The target is a cation transporter from Pirellulaceae.

Target sequence: MSTIVKRTSYVSISAALLIALLASSQSHAETKSRVTTTITVGEMCGGCVKQIIARFDKVKEVAKIHCDIQTKSVVLYPAKNIRLSPAKLWETMESIGKHPLKLVGPDGTFTSKPKKN

Starting minibinder: SLEAEIDLFFYLFYEFYQQAKAYKYLYKLYKLFKKALRKKSFKIYYKAIKQYKKVRKYFKKNAYDEYDYIQYKKYFFVAKVLLYELYLYIKNQ

Computed backbone of the complex, before any changes:
């Protein structure tokens, strides 16, 4: 058995392989300690995502956001010790011309604009 | 190619992290990677290392939860591998 053959069969892990592994390992984790709110819209594109992210970056109560073009959804992650207002979130989406179809959060599911109580 | 790997990596990282402030830091790092590759310059490469450390520190301090913290470590490990490949590319020119 030739030891030279084993040395020539070594292939360094390339960045391309590691990048492919990153893409495949984007699975969801269940470690969240705070309840999120999900808003579904009728249209989601790259321009929509940019607009939504820019608007919610100004909202202190939202610590993290994730937009998904395929599911047409926006997931809003509250800041520590914050309970997000369904009415305020709905109004914020409307302020940039993104009309929610559905909002799901700790205060329930809304298919029309929540009341401001 | 190394350029394609850099472009794809930063595309994936941008898609993972959708906040305007963190995006600015990451975009600066991306531009430094691309410039170091284009100019074949160790001067720019070392600026990229300095920015990498700054961006890594920011993301680790500002992770939303443990899941995000673990994911950032994976992205920064791959970025470190890309920096090493970039170093070799510049050295071998």

Every structure and every effect on binding described here was computed, not measured.

## Mutant 1

The starting design, the first reference, received p.Leu82Phe and p.Glu85His. Both old residues lay against target Ala15, and Glu85 also hydrogen-bonded to its backbone. With these edits, the binder was predicted to bind about as well, so the reference stayed. Phe82 additionally reached target Ile19 and His85 met Tyr10 and Val11, but losses at target Ala16 and Ala23 may have offset these gains.

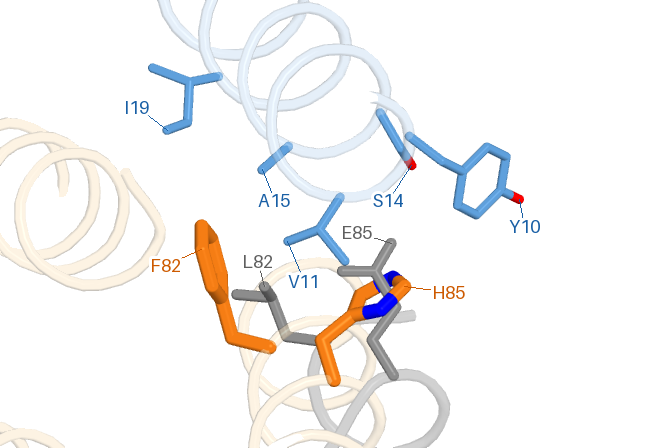
Edits p.Leu82Phe and p.Glu85His near target Tyr10, Val11, Ala15 and Ile19, with old side chains gray, new ones orange and target residues blue. Here and below, any dashes link polar atoms that lie close in one sampled model; a bond that most other predictions lack is treated as absent in the text.

## Mutant 2

The edits were p.Glu15Tyr, p.Val81Asp and p.Glu85Trp. Binder Glu15 had grazed target His66, Val81 had rested on Leu18, and Glu85 had bonded to Ala15. The computed verdict was little change, and the reference stood. The mutant could not be placed reliably on the target, however, so this was weak evidence that the edits were tolerated.

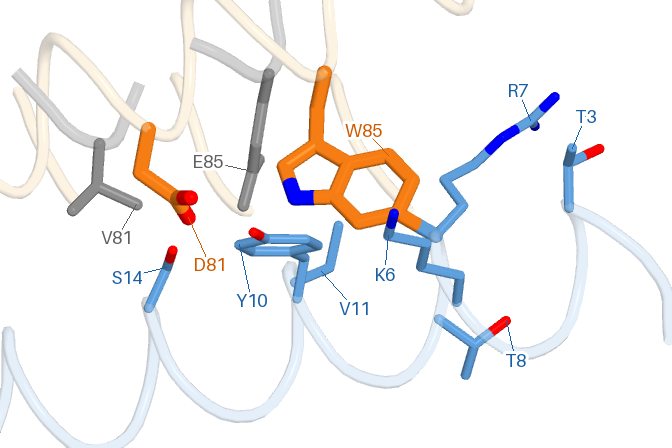
Edits p.Glu85Trp and p.Val81Asp near target Tyr10, Val11 and Ser14.

## Mutant 3

This mutant combined p.Glu5Tyr, p.Gln19Ser and p.Ala20Val. Binder Glu5 had touched target Ala16 and Ile19, Gln19 had hydrogen-bonded to the Ala63 backbone, and Ala20 had met Asp57. It was predicted to bind more strongly and became the reference. Tyr5 added target Ser12, while Ser19 only brushed Ile53. The branched Val20 covered Ile53 and Ala54 as well as Asp57. Broader packing may have outweighed the hydrogen bonds lost at binder positions 19 and 85.

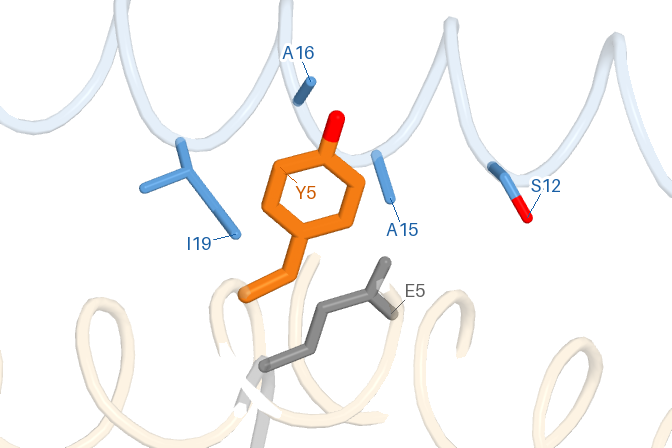
Edit p.Glu5Tyr beside target Ser12, Ala16 and Ile19.

## Mutant 4

Next came p.Tyr5Leu and p.Gln18Gly. Binder Tyr5 had covered target Ser12, Ala16 and Ile19, while Gln18 had sat against Ile53, His66 and Cys67, hydrogen-bonding to the Cys67 backbone. So edited, the binder was expected to bind far worse, and no dependable pose emerged. Glycine removes the side chain and loosens a loop, which could have cost an anchor, though Leu5 may have contributed.

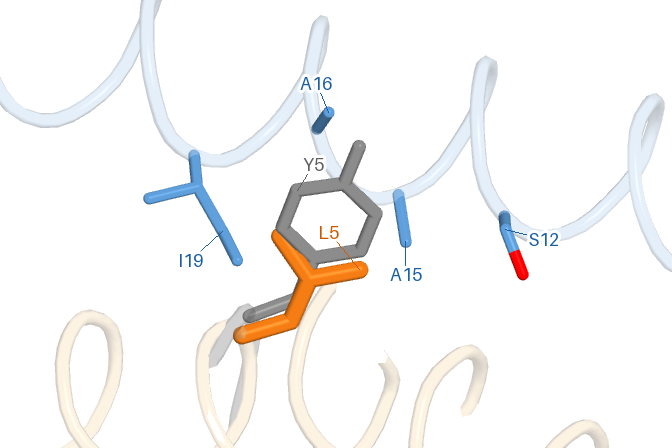
Edit p.Tyr5Leu beside target Ser12, Ala16 and Ile19.

## Mutant 5

The edits were p.Phe16Ile, p.Asp68Ala and p.Glu85Arg. Binder Phe16 had leaned on target Gln26, Asp68 had formed a salt bridge with Lys64, and Glu85 had touched Val11 and hydrogen-bonded to Ser12. The computed verdict was strongly detrimental, with the binding geometry left uncertain. Alanine cannot pair with lysine's positive charge, a plausible cause, but the charge reversal at position 85 came in the same step.

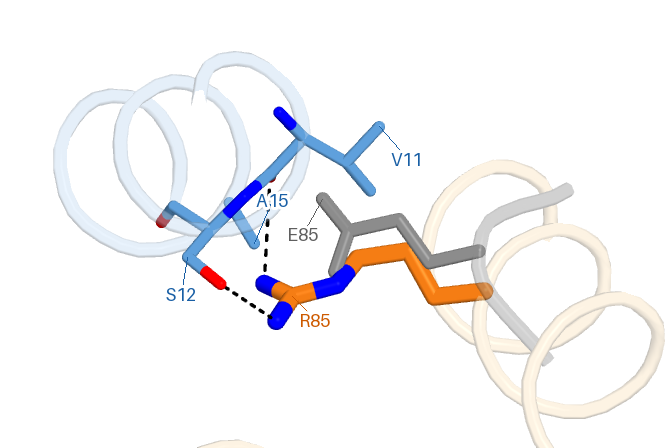
Edit p.Glu85Arg near target Val11, Ser12 and Ala15.

## Mutant 6

This mutant carried p.Glu15Thr, p.Phe16Asn and p.Tyr75Leu. The binder's Glu15 backbone had hydrogen-bonded to target His66, Phe16 had touched Gln26, and Tyr75 had packed against Leu22 while bonding to Gln26. Predicted binding was weaker. Thr15 only skimmed His66, Asn16 still met Gln26, and Leu75 kept Leu22 but had no hydroxyl for bonding. Binder Gln71 gained a bond to target Ser25, apparently too little to offset these losses and others at target Leu18 and Gln26.

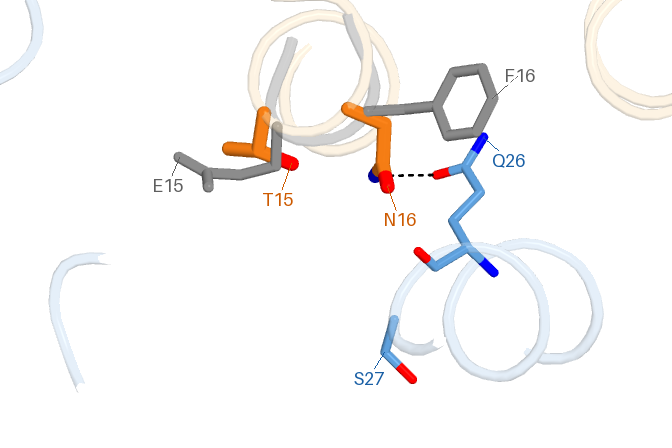
Edits p.Phe16Asn and p.Glu15Thr near target Gln26 and Ser27.

## Mutant 7

The reference received p.Leu12Met, p.Tyr67His and p.Lys91Ile. Binder Leu12 had contacted target Ala23 and Gln26, Tyr67 had touched Ala29, and Lys91 had no lasting partner. With these edits, the binder was expected to bind much as before, and they were dropped. Flexible Met12 spread over target Ile19, Leu22 and Ala23, His67 hydrogen-bonded to Ser27 and Thr31, and Ile91 stayed free. Binder Phe9 and Val78 lost their hold on Ile19 and Leu22, respectively, suggesting that packing had merely been redistributed.

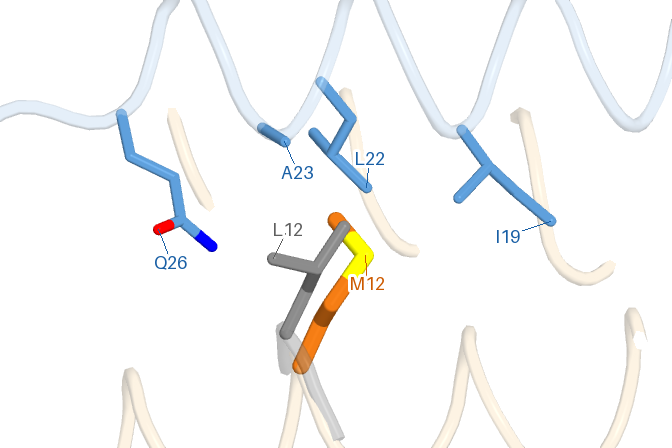
Edit p.Leu12Met among target Ile19, Leu22, Ala23 and Gln26.

## Mutant 8

The edits were p.Tyr64Phe, p.Lys74Val and p.Val81Pro. Binder Tyr64 had nestled among target Ser33, Arg34, Ala63, Lys64 and Tyr77, hydrogen-bonding to Arg34 and the Pro78 backbone. Binder Lys74 had grazed target Leu22 and Ser25, and Val81 had touched Ala15 and Leu18. The computed verdict was heavily unfavorable, and no trustworthy pose was found. Phenylalanine lacks the hydroxyl that presumably reached Pro78, and proline tends to disrupt a helix; either could have mattered.

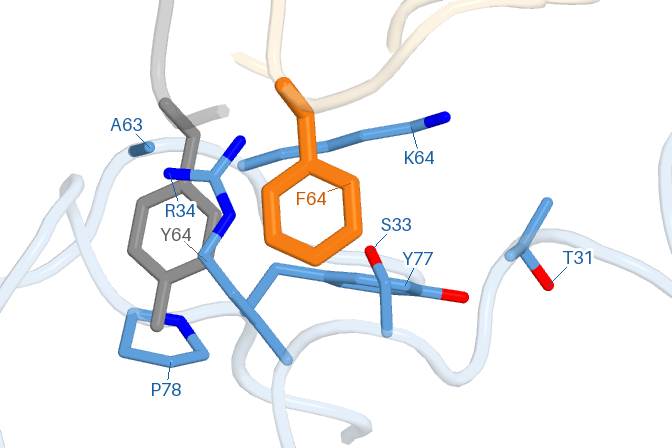
Edit p.Tyr64Phe among target Arg34, Ala63, Lys64, Tyr77 and Pro78.

## Mutant 9

Here p.Tyr64Phe was joined by p.Tyr67Arg and p.Leu82Tyr. Binder Tyr64 had occupied its site by target Tyr77 and Pro78, Tyr67 had met Ala29, and Leu82 had brushed Ala15. The mutant was predicted to bind less strongly, and its placement was unreliable. A second setback with Phe64, this time without proline, suggested that the hydroxyl mattered, although the edit was never tested alone.

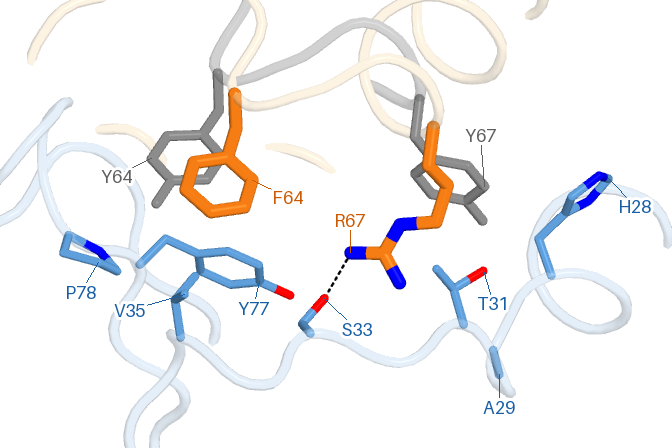
Edits p.Tyr64Phe and p.Tyr67Arg near target Ala29, Tyr77 and Pro78.

## Mutant 10

This mutant combined p.Phe16Lys, p.Phe76Ala and p.Leu82Phe. Binder Phe16 had rested on target Gln26, Phe76 had no stable contact, and Leu82 had skimmed Ala15. Given these edits, the binder was expected to bind better, and it became the reference. Lys16 grazed target His66, Ala76 remained unengaged, and the larger Phe82 covered Ala15 and Ile19. Binder Tyr23 also reached target Ile53, while contacts with Ala54 and Ala29 lapsed. Hydrophobic packing may have helped, but Phe82 had brought no net gain in mutant 1.

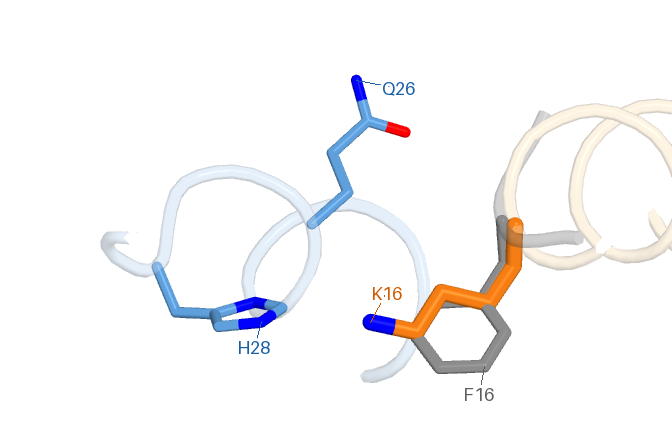
Edit p.Phe16Lys near target Gln26 and His28.

## Mutant 11

The edits were p.Leu8Ala, p.Ser19Ala and p.Asp65His. Binder Leu8 had packed against target Ile19, while Ser19 and Asp65 had only brushed Ile53 and Ser33, respectively. The computed verdict was severely detrimental, with no credible pose. Shortening Leu8 may have removed hydrophobic support, and the other edits may have reshaped their loops, but the few contacts did not explain so large a drop.

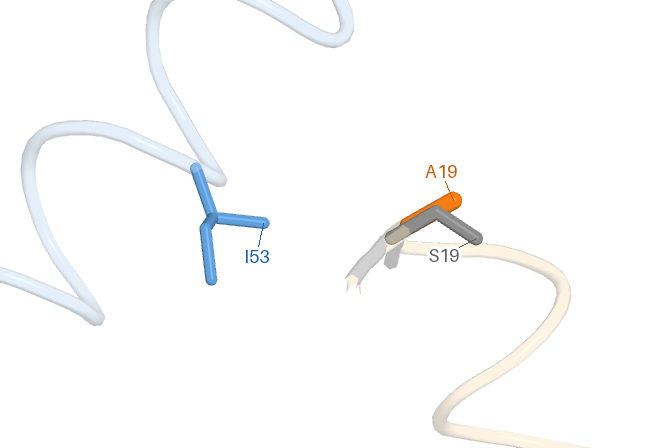
Edit p.Ser19Ala beside target Ile53, with the mutant laid onto the reference's pose.

## Mutant 12

Here p.Tyr5Glu restored the starting residue, alongside p.Glu85His. Binder Tyr5 had touched target Ala16, and Glu85 had grazed Val11 and Ala15. The mutant was predicted to bind more strongly and replaced the reference. Glu5 just reached target Val11, and His85 had no persistent partner, so the contacts did not account for the gain. Both residues had also been present in mutant 1, suggesting that their value depended on the rest of the binder.

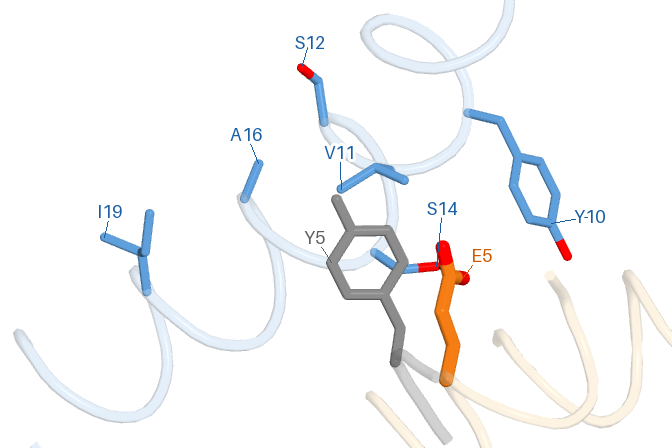
Edit p.Tyr5Glu near target Tyr10, Val11, Ser14 and Ala16.

## Mutant 13

The reference received p.Leu12Tyr, p.Tyr17Phe and p.Tyr30Glu, all at positions with no steady hold on the target. With them, the binder was expected to bind better, and all three were carried forward. The new residues made no lasting contacts either, but binder Glu15 gained a hydrogen bond to target His66. The effect was probably indirect, perhaps a shift in how the binder presented its first helix and the following loop.

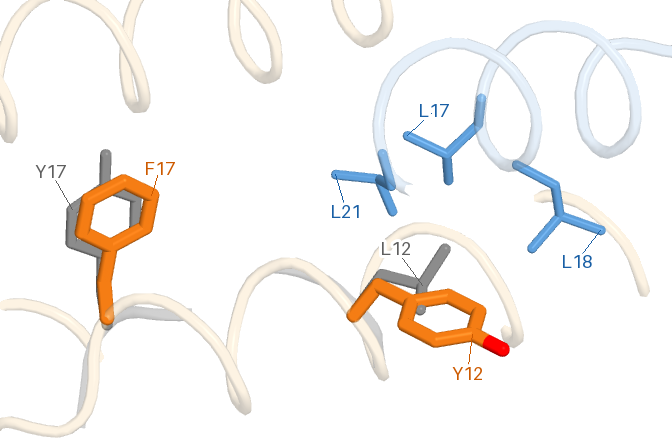
Edits p.Leu12Tyr and p.Tyr17Phe with target Leu17, Leu18 and Leu21.

## Mutant 14

The edits were p.Glu5Leu, p.Glu15Arg and p.Gln18Gly. Binder Glu5 had lain against target Tyr10 and hydrogen-bonded to Ser14. Glu15 and Gln18 had both bonded to target His66, with Gln18 also touching Ile53 and bonding to the Cys67 backbone. The computed verdict was strongly detrimental, and the pose was unresolved. Dismantling the polar network around His66 was a likely cause, though Gly18 again came with Leu5, leaving their effects inseparable.

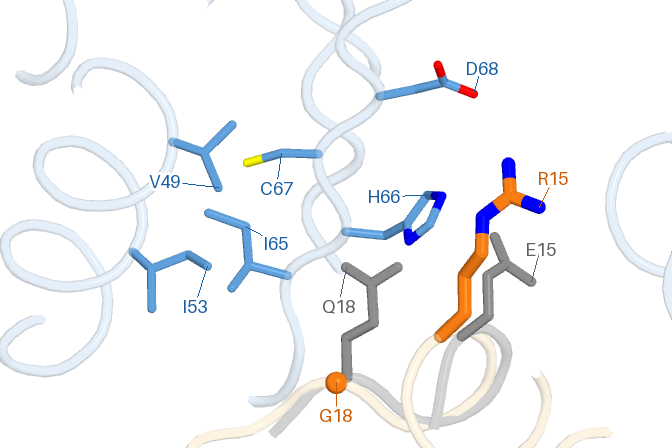
Edits p.Gln18Gly and p.Glu15Arg near target Ile53, His66 and Cys67.

## Mutant 15

This mutant carried p.Leu88Phe and p.Gln93Asn near the binder's C-terminus, where neither old residue had engaged the target consistently. It was predicted to bind about as strongly, and the reference was retained. The replacements also stayed unengaged, which probably explained the result. A new hydrogen bond from binder Asp65 to target Ser33 brought no evident benefit.

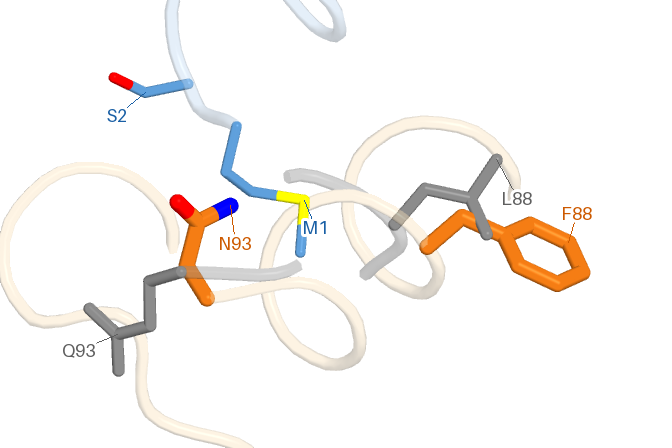
Edits p.Leu88Phe and p.Gln93Asn with target Met1 and Ser2.

## Mutant 16

The edits were p.Glu66Asp, p.Asp68Thr and p.Tyr75His. Binder Glu66 had no regular partner, Asp68 had held its salt bridge to target Lys64, and Tyr75 had rested on Leu21. So edited, the binder was expected to bind far worse, and it could not be positioned with confidence. As in mutant 5, the charge facing Lys64 was gone. The smaller, more polar histidine may also have suited Leu21 poorly.

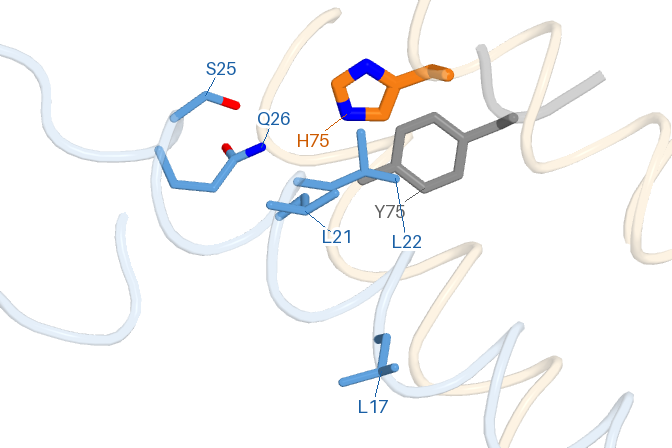
Edit p.Tyr75His near target Leu17, Leu21 and Leu22.

## Mutant 17

Here p.Glu15Lys accompanied p.Leu88Phe. Binder Glu15 had hydrogen-bonded to target His66 through both backbone and side chain, while Leu88 had no steady contact. The computed verdict was detrimental. Lys15 merely grazed His66, and Phe88 stayed clear of the target. Since Phe88 had seemed neutral in mutant 15, the loss pointed to position 15: glutamate can accept a hydrogen bond from histidine, whereas charged lysine cannot.

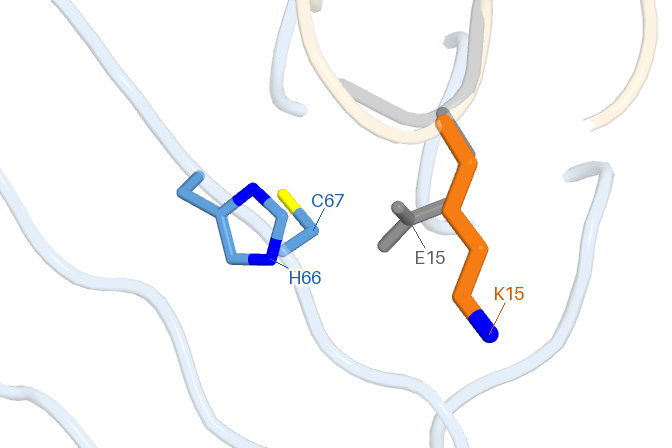
Edit p.Glu15Lys beside target His66 and Cys67.

## Mutant 18

This mutant combined p.Glu5Asp, p.Lys16Leu and p.Ser19Lys. Binder Glu5 had contacted target Tyr10 and bonded to Ser14, while Lys16 and Ser19 had brushed His66 and Ile53, respectively. Predicted binding was much weaker. The shorter Asp5 touched Ser14 without bonding, Leu16 had no stable contact, and Lys19 skimmed target Ile53, Asp57 and Ala63. Binder Val20 regained target Ala54, but the unedited Glu15 lost its bonds to His66, suggesting that edits nearby had disturbed that site.

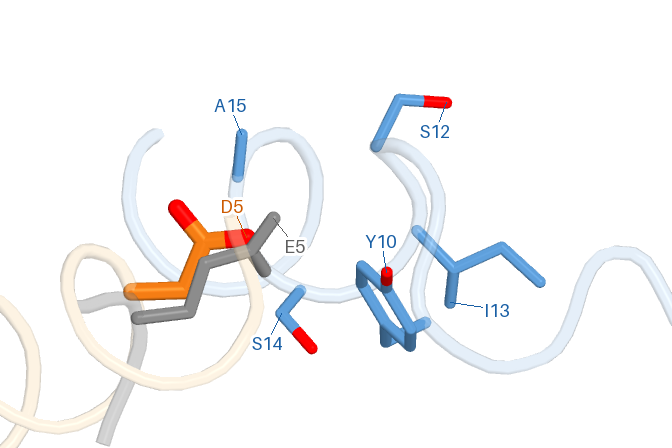
Edit p.Glu5Asp near target Tyr10, Ser12 and Ser14.

## The resulting design

Mutant 13 was the best overall. It had a confidently modelled interface and was predicted to bind far better than the starting design. It carried p.Leu12Tyr, p.Phe16Lys, p.Tyr17Phe, p.Gln19Ser, p.Ala20Val, p.Tyr30Glu, p.Phe76Ala, p.Leu82Phe and p.Glu85His, with position 5 back at glutamate.

Final sequence: SLEAEIDLFFYYFYEKFQSVKAYKYLYKLEKLFKKALRKKSFKIYYKAIKQYKKVRKYFKKNAYDEYDYIQYKKYAFVAKVFLYHLYLYIKNQ

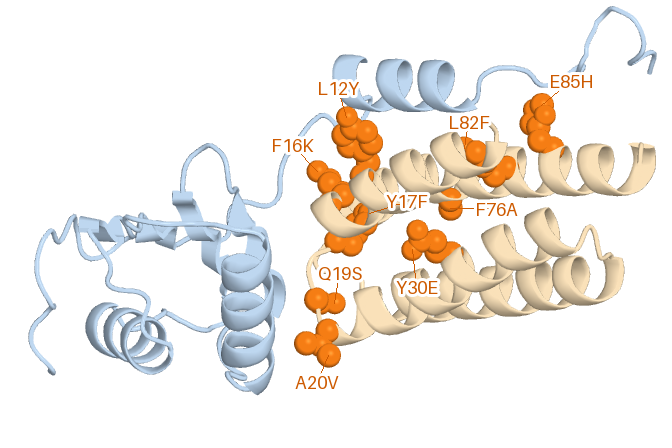
The final complex, with the target pale blue, the binder pale orange and side chains that differ from the start as orange spheres.

## What the predictions favored

Along the target's strands, the predictions favored precise polar partners. Binder Glu15 supplied an acceptor for target His66, and Gln18 an amide for His66 and the Cys67 backbone. Binder Asp68 set a negative charge against target Lys64. Binder Tyr64 offered a ring to target Arg34, Ala63, Lys64 and Tyr77, and a hydroxyl to the Pro78 backbone.

Against the target's helices, they favored side chains with hydrophobic surface: binder Val20 beside target Asp57, Tyr23 on Ile53, Tyr75 on Leu21 and Val78 on Leu17. Binder Leu2 and Glu5 met target Tyr10, with glutamate long enough to bond to Ser14. Most retained edits made no firm contact in the final model, so any benefit from them was probably indirect.

The changes to avoid in the binder were a positive charge at position 15, glycine at 18, loss of the hydroxyl at 64, loss of the charge at 68, smaller residues at 75 and proline within the helix at 81. The evidence was clearest for lysine at 15; the others were disfavored only in combination with further edits.